Biochemist: Which surface does this minibinder cover on its target, a bacterial YjbQ family protein?

Target: MHEHVMTVKTKQRVEFCDITAQVNEFLQQERAGDGCLLLFVPHTTAAVTVNEGADPSVRSDLAAFLEKLVPRTGDYMHAEGNSDAHIKASLLGSSLYLPVKNGKLALGFWQAVFFVEFDGPRMRRLHLQFLS

Starting binder: SSEEEQRRRREAVLRRVYNVLKERLEEELGSPLSDKEEEDIEAAIEFLGNKLKYGQVSLDEMEKDIGGEAFQKIVAMMVARLLRKFRRLRAQ

This is the structural model for those sequences.
């Protein structure tokens, strides 16, 4: 059985958290072989995605574009006032299914895995499940 | 400890990569790197360090002789990416 619930402590309302190291550490601790890793965000206002990890400006551009596309304020019906976070989370998605080879994420050289907060700061959960 | 030995091995590889990146980038640009360009290289080196730590880039292969295929491939990719960025920024 290769399941884990990882805690992600977010510090800003919108934040791209590079979690690649923690995910790789889980795979190493489980001595995973070849297979697939499911990442699932059990929150409606946070997401998970893969993008470039080498240049921080890519994350800055993504955050700025998402704010322009889905402004913090608008004519939203949701009474809690965080409709932008719900929409942004839906646009990026709540799950990833990533290949694992020889106990390692089979990422391209430039790729990293991000947990994305849209309604922080919060104590968040991320489900990791390795399927072989 | 085994963890300390692995860290030393990674640091040695990263120093070699940094030195080669700086030399090639300065040669291609025709001048010394700016402080900001140095910071960008250090960010790229940190990123590679994580790839080495978790085996997404093979430490064993990167430790081989400077003529090693893995070392040259990684350096070439990083040079190409950083050079494109630096040329654009310098042209502004």
């Amino acid at each position: 059985m290769h399941e884990h619930v990882m805690t992600v402590k977010t510090k800003q309302r919108v934040e791209f958290c590079d979690i690649t190291a923690q995910v790789n550490e889980f795979l190493q601790q489980e001595r995973a072989g070849d297979g697939c890793l499911l990442l699932f965000v059990p929150h409606t206002t946070a997401a998970v995605t893969v993008n470039e990890g080498a240049d921080p400006s890519v994350r800055s551009d993504l955050a700025a574009f998402l704010e322009k596309l889905v402004p913090r304020t608008g004519d939203y019906m949701h009474a809690e006032g965080n409709s932008d976070a719900h929409i942004k989370a839906s646009l990026l998605g709540s799950s990833l299914y990533l290949p694992v080879k020889n106990g390692k994420l089979a990422l391209g050289f430039w790729q990293a895995v991000f947990f994305v907060e849209f309604d922080g700061p919060r104590m968040r959960r991320l489900h990791l499940q390795f399927l072989s | 400890s085994s963890e300390e030995e692995q860290r030393r091995r990674r640091e040695a590889v990263l120093r070699r990569v940094y030195n080669v990146l700086k030399e090639r980038l300065e040669e291609e640009l025709g001048s010394p790197l700016s402080d900001k360009e140095e910071e960008d290289i250090e960010a790229a080196i940190e990123f590679l360090g994580n790839k080495l730590k978790y085996g997404q880039v093979s430490l064993d292969e990167m430790e081989k002789d400077i003529g090693g295929e893995a070392f040259q491939k990684i350096v070439a990719m990083m040079v190409a990416r950083l050079l494109r960025k630096f040329r654009r920024l310098r042209a502004q």

Structural biologist: It covers a helix face around target Asn24, a stretch from Glu52 to Ser57, and a loop bearing Phe109 and Trp110, mainly using its second and fourth helices. All structures and outcomes here are computed, so experiments might show something different.

Biochemist: Take F47S+K51L+G55I. Binder Phe47 touches target Gly53, Ala54, Phe109 and Trp110, Lys51 hydrogen-bonds to the backbone of target Gly108, Phe109 and Gln111, and Gly55's backbone bonds to target Lys104.

Structural biologist: Computed binding goes down sharply, and the mutant cannot be placed reliably. Losing the ring and lysine's hydrogen bonds could both matter, but the mutations aren't separated.

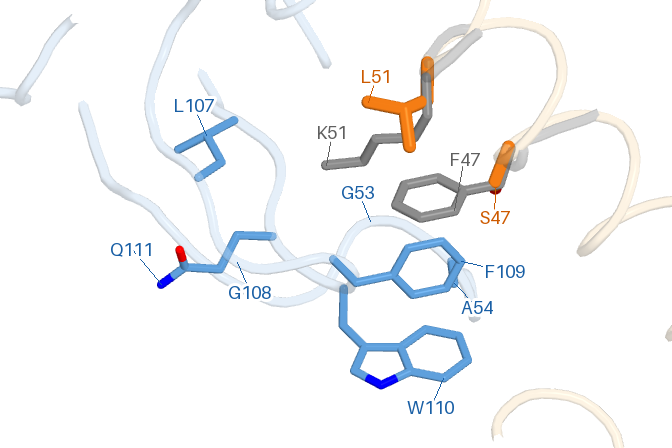
K51L and F47S, overlaid on the earlier pose near target Phe109 and Trp110, with old side chains gray, new ones orange and target residues blue. These views use one predicted model apiece and draw its polar contacts as dashes; only those that persist from model to model count as bonds in the text.

Biochemist: What about R81I? Binder Arg81 forms a salt bridge with target Glu52 and lies against Trp110.

Structural biologist: It is predicted to weaken binding greatly, leaving no trustworthy pose. Isoleucine probably lacks the reach and polar tip to engage Glu52.

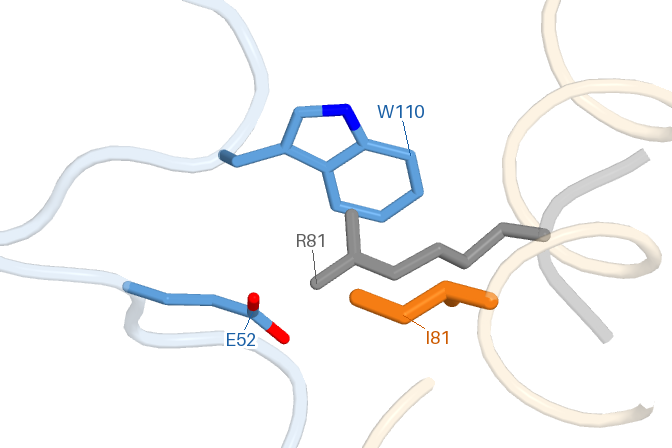
R81I beside target Glu52 and Trp110.

Biochemist: And A76R, where the binder's alanine has no lasting target contact?

Structural biologist: It is predicted to be neutral. Arginine finds no partner either, so the starting design remains the running best.

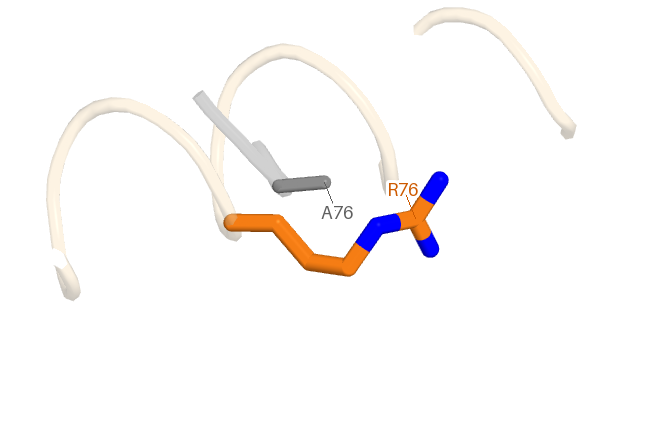
A76R, with no target residue close enough to draw.

Biochemist: Binder Ala44 also lacks a steady contact. What does A44F do?

Structural biologist: Computed binding goes up, making this the running best. The ring meets target Ala54, Asp55 and Trp110, apparently filling space alanine left empty, and binder Ala43 now touches target Pro56.

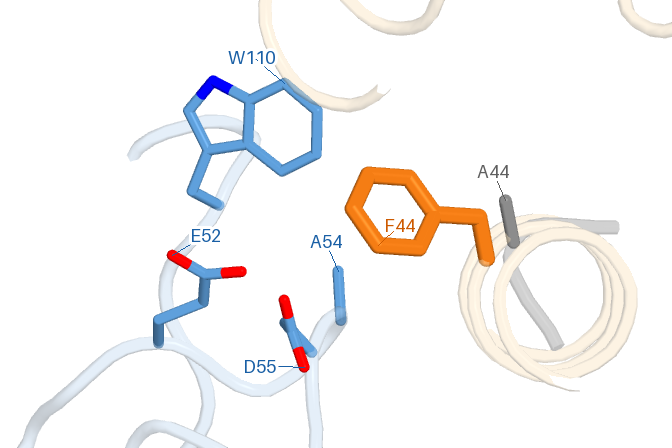
A44F with target Ala54, Asp55 and Trp110.

Biochemist: How does D40Y fare? Binder Asp40 sits near the like charge of target Asp55.

Structural biologist: Predicted binding is about the same, so it isn't kept. Tyrosine rests on target Pro56 and hydrogen-bonds to Ser57, but these contacts bring no clear benefit.

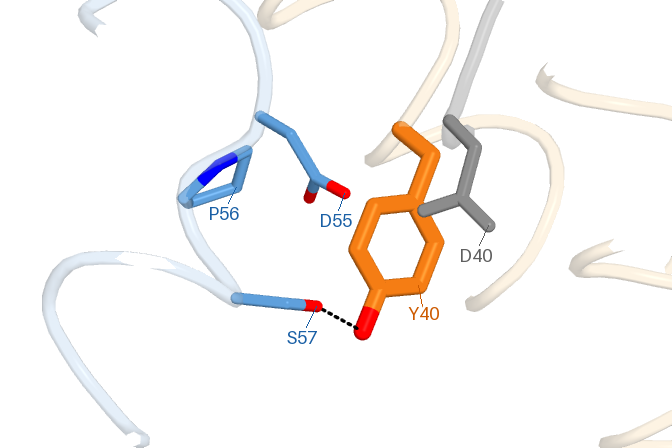
D40Y near target Asp55, Pro56 and Ser57.

Biochemist: Consider F44A+F47N+R81K. Both binder phenylalanines touch target Ala54 and Trp110, and Arg81 pairs with target Glu52.

Structural biologist: This mutant is predicted to bind far more weakly. Lys81 preserves the salt bridge and Asn47 bonds to target Phe109's backbone, but neither position 44 nor 47 reaches Trp110. Losing both rings is the likely cost.

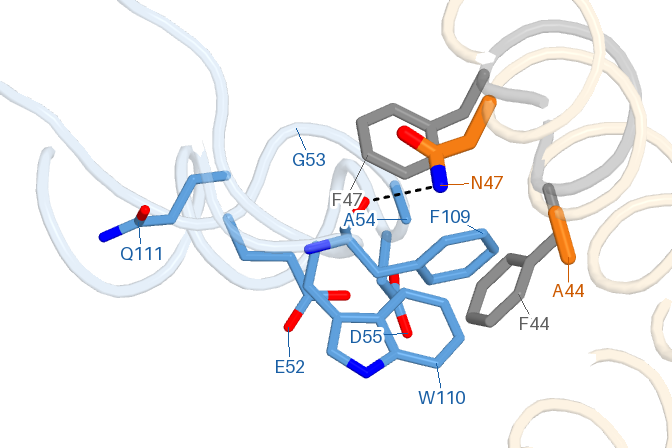
F47N and F44A near target Ala54, Phe109 and Trp110.

Biochemist: And F44Y+F47A+G55M? That changes the same two rings, plus binder Gly55, which now just grazes target Lys104.

Structural biologist: It is predicted to be strongly deleterious. Tyr44 retains phenylalanine's contacts and Met55 engages target Lys104, but Ala47 reaches only Ala54. I suspect the shrinkage at 47, though it isn't isolated.

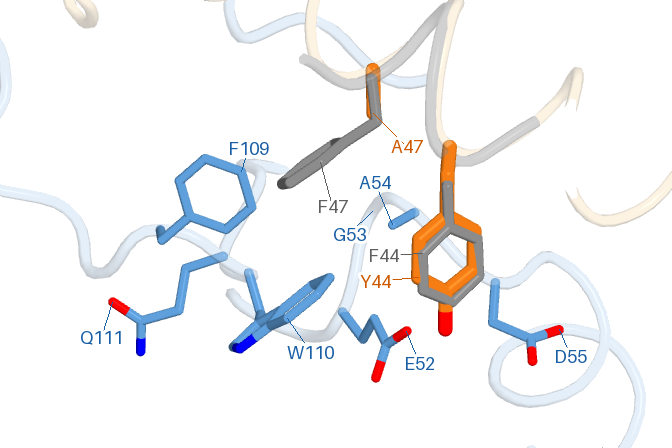
F44Y and F47A near target Ala54, Asp55 and Trp110.

Biochemist: What of Y54S+V57T? Binder Tyr54 lies along target Ala21, Asn24 and Glu25, hydrogen-bonding to the last, while Val57 touches target Phe109.

Structural biologist: Computed binding hardly moves, and the running best stays. Serine touches only Asn24 and threonine just brushes Phe109, suggesting the lost contacts are dispensable here.

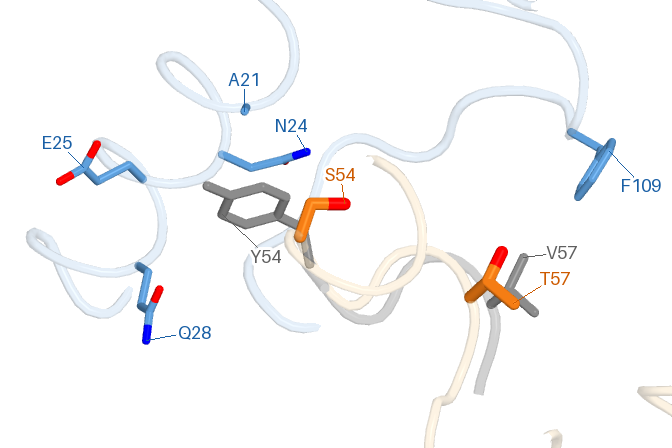
Y54S and V57T with target Ala21, Asn24, Glu25 and Phe109.

Biochemist: Then F47H+Q56Y? Binder Phe47 sits against target Gly53, Ala54, Phe109 and Trp110, and Gln56 bonds to target Leu105's backbone.

Structural biologist: The pair is predicted to strengthen binding and becomes the running best. His47 keeps a ring against Gly53, Ala54 and Trp110 while hydrogen-bonding to Phe109's backbone. Tyr56 retains the Leu105 bond, adds one to target Asn24, and lies against Lys104, Leu105 and Leu107. Both combine a flat surface with polar bonding, so either could contribute.

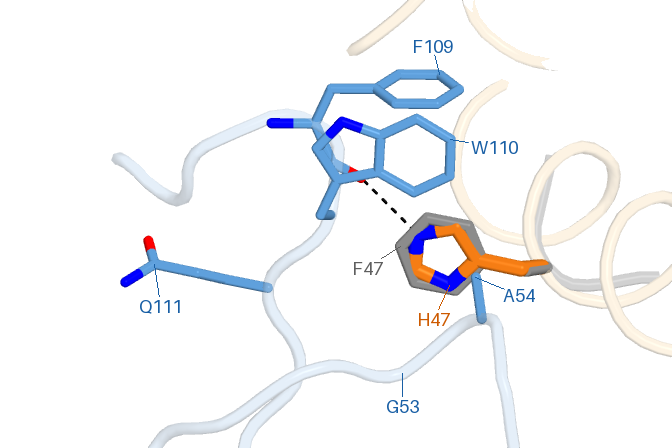
F47H among target Gly53, Ala54, Phe109 and Trp110.

Biochemist: What happens with A43N+K85Q? Binder Ala43 touches target Pro56, and Lys85 forms a salt bridge with target Asp55.

Structural biologist: Computed binding goes down. Asn43 still touches Pro56, while Gln85 offers Asp55 only a hydrogen bond, so the lost charge pairing may be responsible.

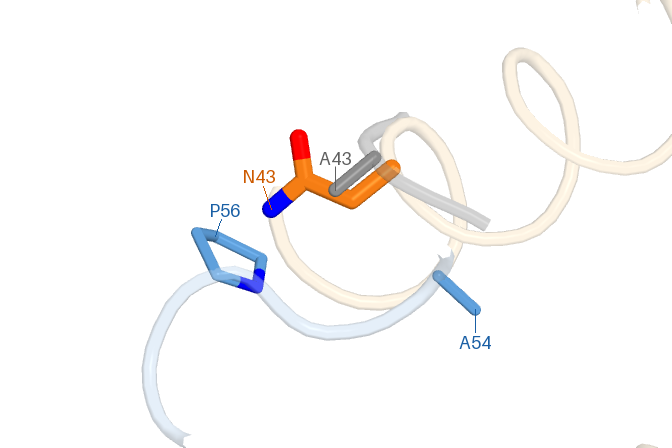
A43N near target Ala54 and Pro56.

Biochemist: And D40Y+N50V+R81Y? Binder Asp40 and Asn50 have no steady contacts in this design, while Arg81 engages target Glu52 and Trp110.

Structural biologist: This mutant is predicted to bind more tightly and takes over as the running best. Tyr40 meets target Pro56, and Val50 meets Thr20. Tyr81 lies against Glu52, Asp55 and Trp110 and hydrogen-bonds to both acids, plausibly supplying the reach and polarity isoleucine lacked. D40Y was neutral earlier, which hints at the other two without settling it.

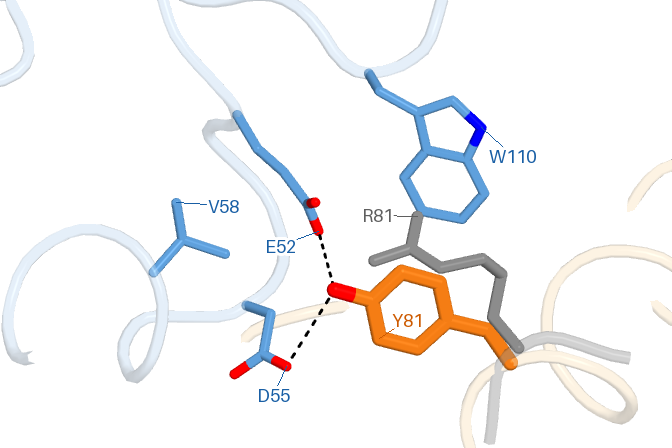
R81Y with target Glu52, Asp55 and Trp110.

Biochemist: How about F44L, replacing the binder ring against target Ala54, Asp55 and Trp110?

Structural biologist: It is predicted to weaken binding. Leucine only skims Ala54 and Trp110, so being hydrophobic seems insufficient without the ring's breadth.

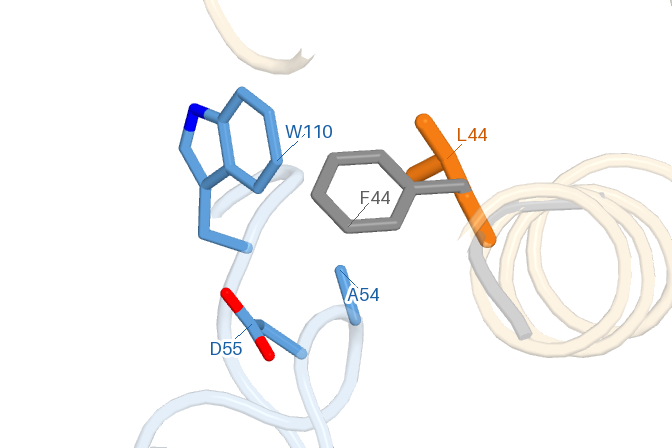
F44L beside target Ala54, Asp55 and Trp110.

Biochemist: And K53H+M77K? Binder Lys53 grazes target Glu25, and Met77 rests on target Phe109 and Trp110.

Structural biologist: The combination is predicted to be deleterious. His53 has no steady partner, and binder Leu48 loses touch with Phe109. Lys77 still reaches both rings, but its charge may suit that greasy patch poorly.

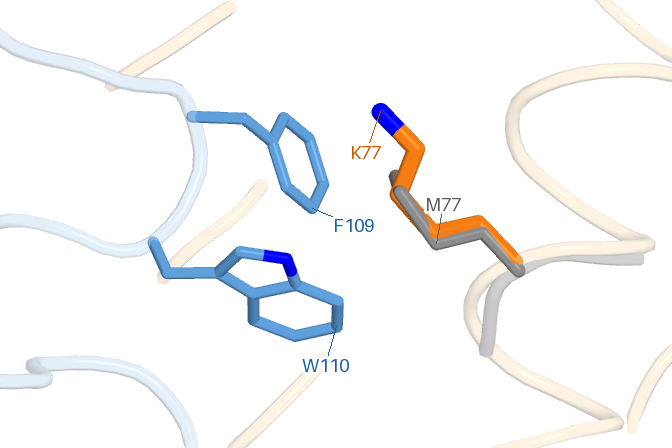
M77K against target Phe109 and Trp110.

Biochemist: What about Y54N+K85Q? Binder Tyr54 spans target Ala21, Asn24, Glu25 and Gln28, while Lys85 pairs with target Asp55 and bonds to Ser57.

Structural biologist: Computed binding goes down steeply. Asn54 touches only Asn24, and Gln85 keeps only the Ser57 bond. Serine was tolerated at 54 earlier, so I suspect the lost salt bridge, although K85Q never appears alone.

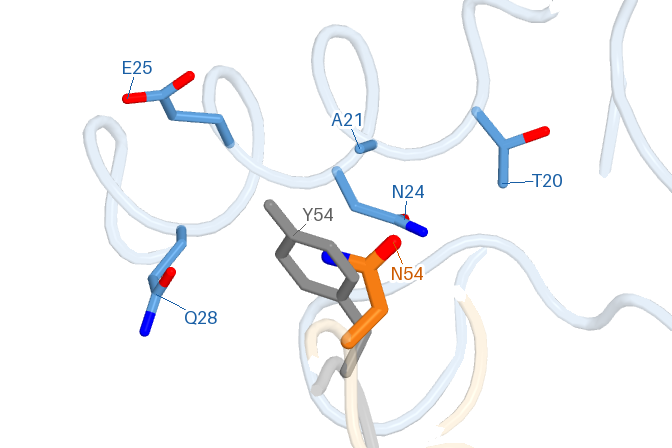
Y54N near target Ala21, Asn24, Glu25 and Gln28.

Biochemist: Y56F removes a hydroxyl. Binder Tyr56 hydrogen-bonds to target Asn24 and Leu105's backbone, besides touching Lys104 and Leu107.

Structural biologist: The mutant is predicted to bind more weakly. Phenylalanine touches the same residues but makes neither hydrogen bond, suggesting that the hydroxyl matters.

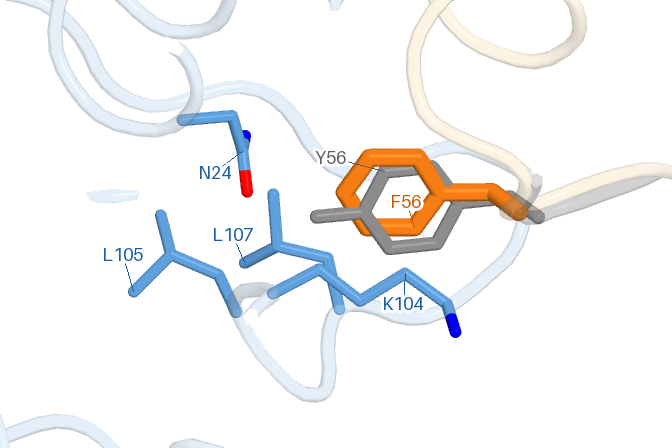
Y56F with target Asn24, Lys104, Leu105 and Leu107.

Biochemist: And Y54F? Binder Tyr54 hydrogen-bonds to target Glu25 and Ala21's backbone.

Structural biologist: It is predicted to be neutral and isn't adopted. The ring still lies along the target helix, and binder Lys53 gains a salt bridge with Glu25. This hydroxyl appears expendable.

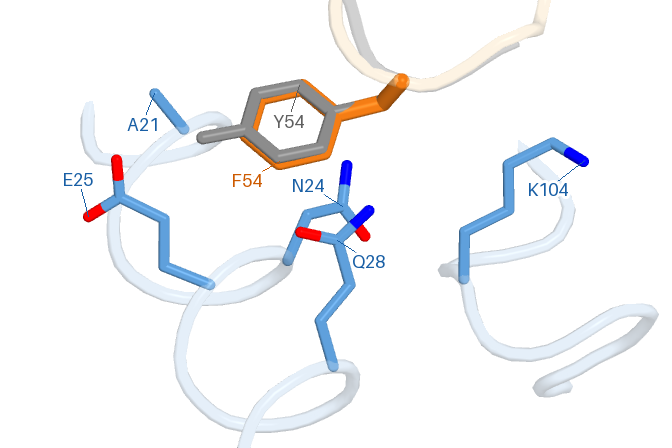
Y54F along target Ala21, Asn24, Glu25 and Gln28.

Biochemist: What does Y56E+I74V+Y81R do? Binder Tyr56 links target Asn24 with the Leu105 loop, Ile74 touches target Phe109, and Tyr81 engages target Glu52, Asp55 and Trp110.

Structural biologist: Computed binding goes down. Glu56 keeps only the Asn24 bond, Val74 still touches Phe109, and Arg81 pairs with Glu52 and meets Trp110 but misses Asp55. Losing either tyrosine's broad contact could explain it.

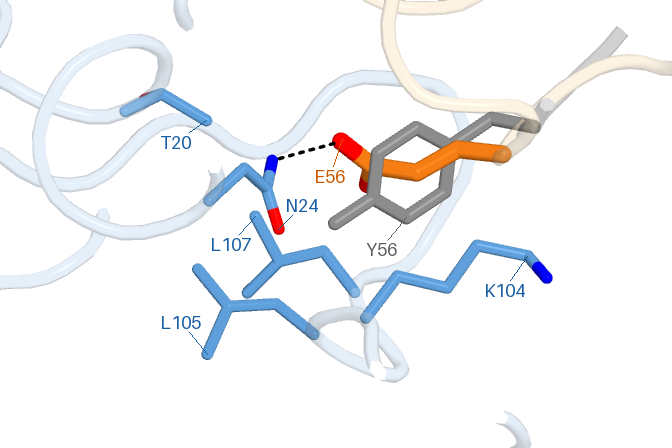
Y56E near target Asn24, Lys104, Leu105 and Leu107.

Biochemist: Which design comes out best overall?

Structural biologist: The one carrying D40Y+A44F+F47H+N50V+Q56Y+R81Y. It is predicted to bind far more tightly than the start, with a confidently modelled interface.

Final binder: SSEEEQRRRREAVLRRVYNVLKERLEEELGSPLSDKEEEYIEAFIEHLGVKLKYGYVSLDEMEKDIGGEAFQKIVAMMVAYLLRKFRRLRAQ

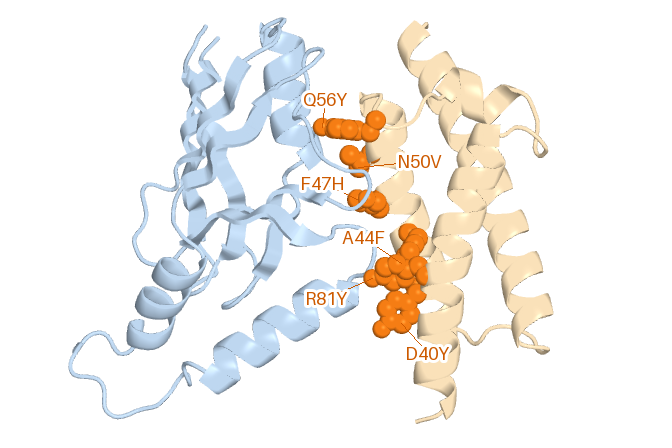
The final complex, with the target pale blue, the binder pale orange and side chains that differ from the start as orange spheres.

Biochemist: So what does this target want from a binder?

Structural biologist: The predictions favor rings around target Ala54 and Trp110, namely binder Phe44 and His47, with hydrophobic Leu48, Ile74, Met77 and Met78 against target Phe109. Binder Lys51 supplies hydrogen bonds to that loop's backbone. Tyrosine suits position 56, where its hydroxyl links target Asn24 and Leu105. The target's acidic Glu52 and Asp55 appear to want long hydrogen-bond donors, such as binder Tyr81 and positively charged Lys85. Binder positions 40, 54 and 76 look more tolerant.

The predictions argue against leucine at 44, phenylalanine at 56 and isoleucine at 81. Less certainly, since these mutations came in combinations, they disfavor small side chains at 47, a charge at 77 and losing the charge at 85.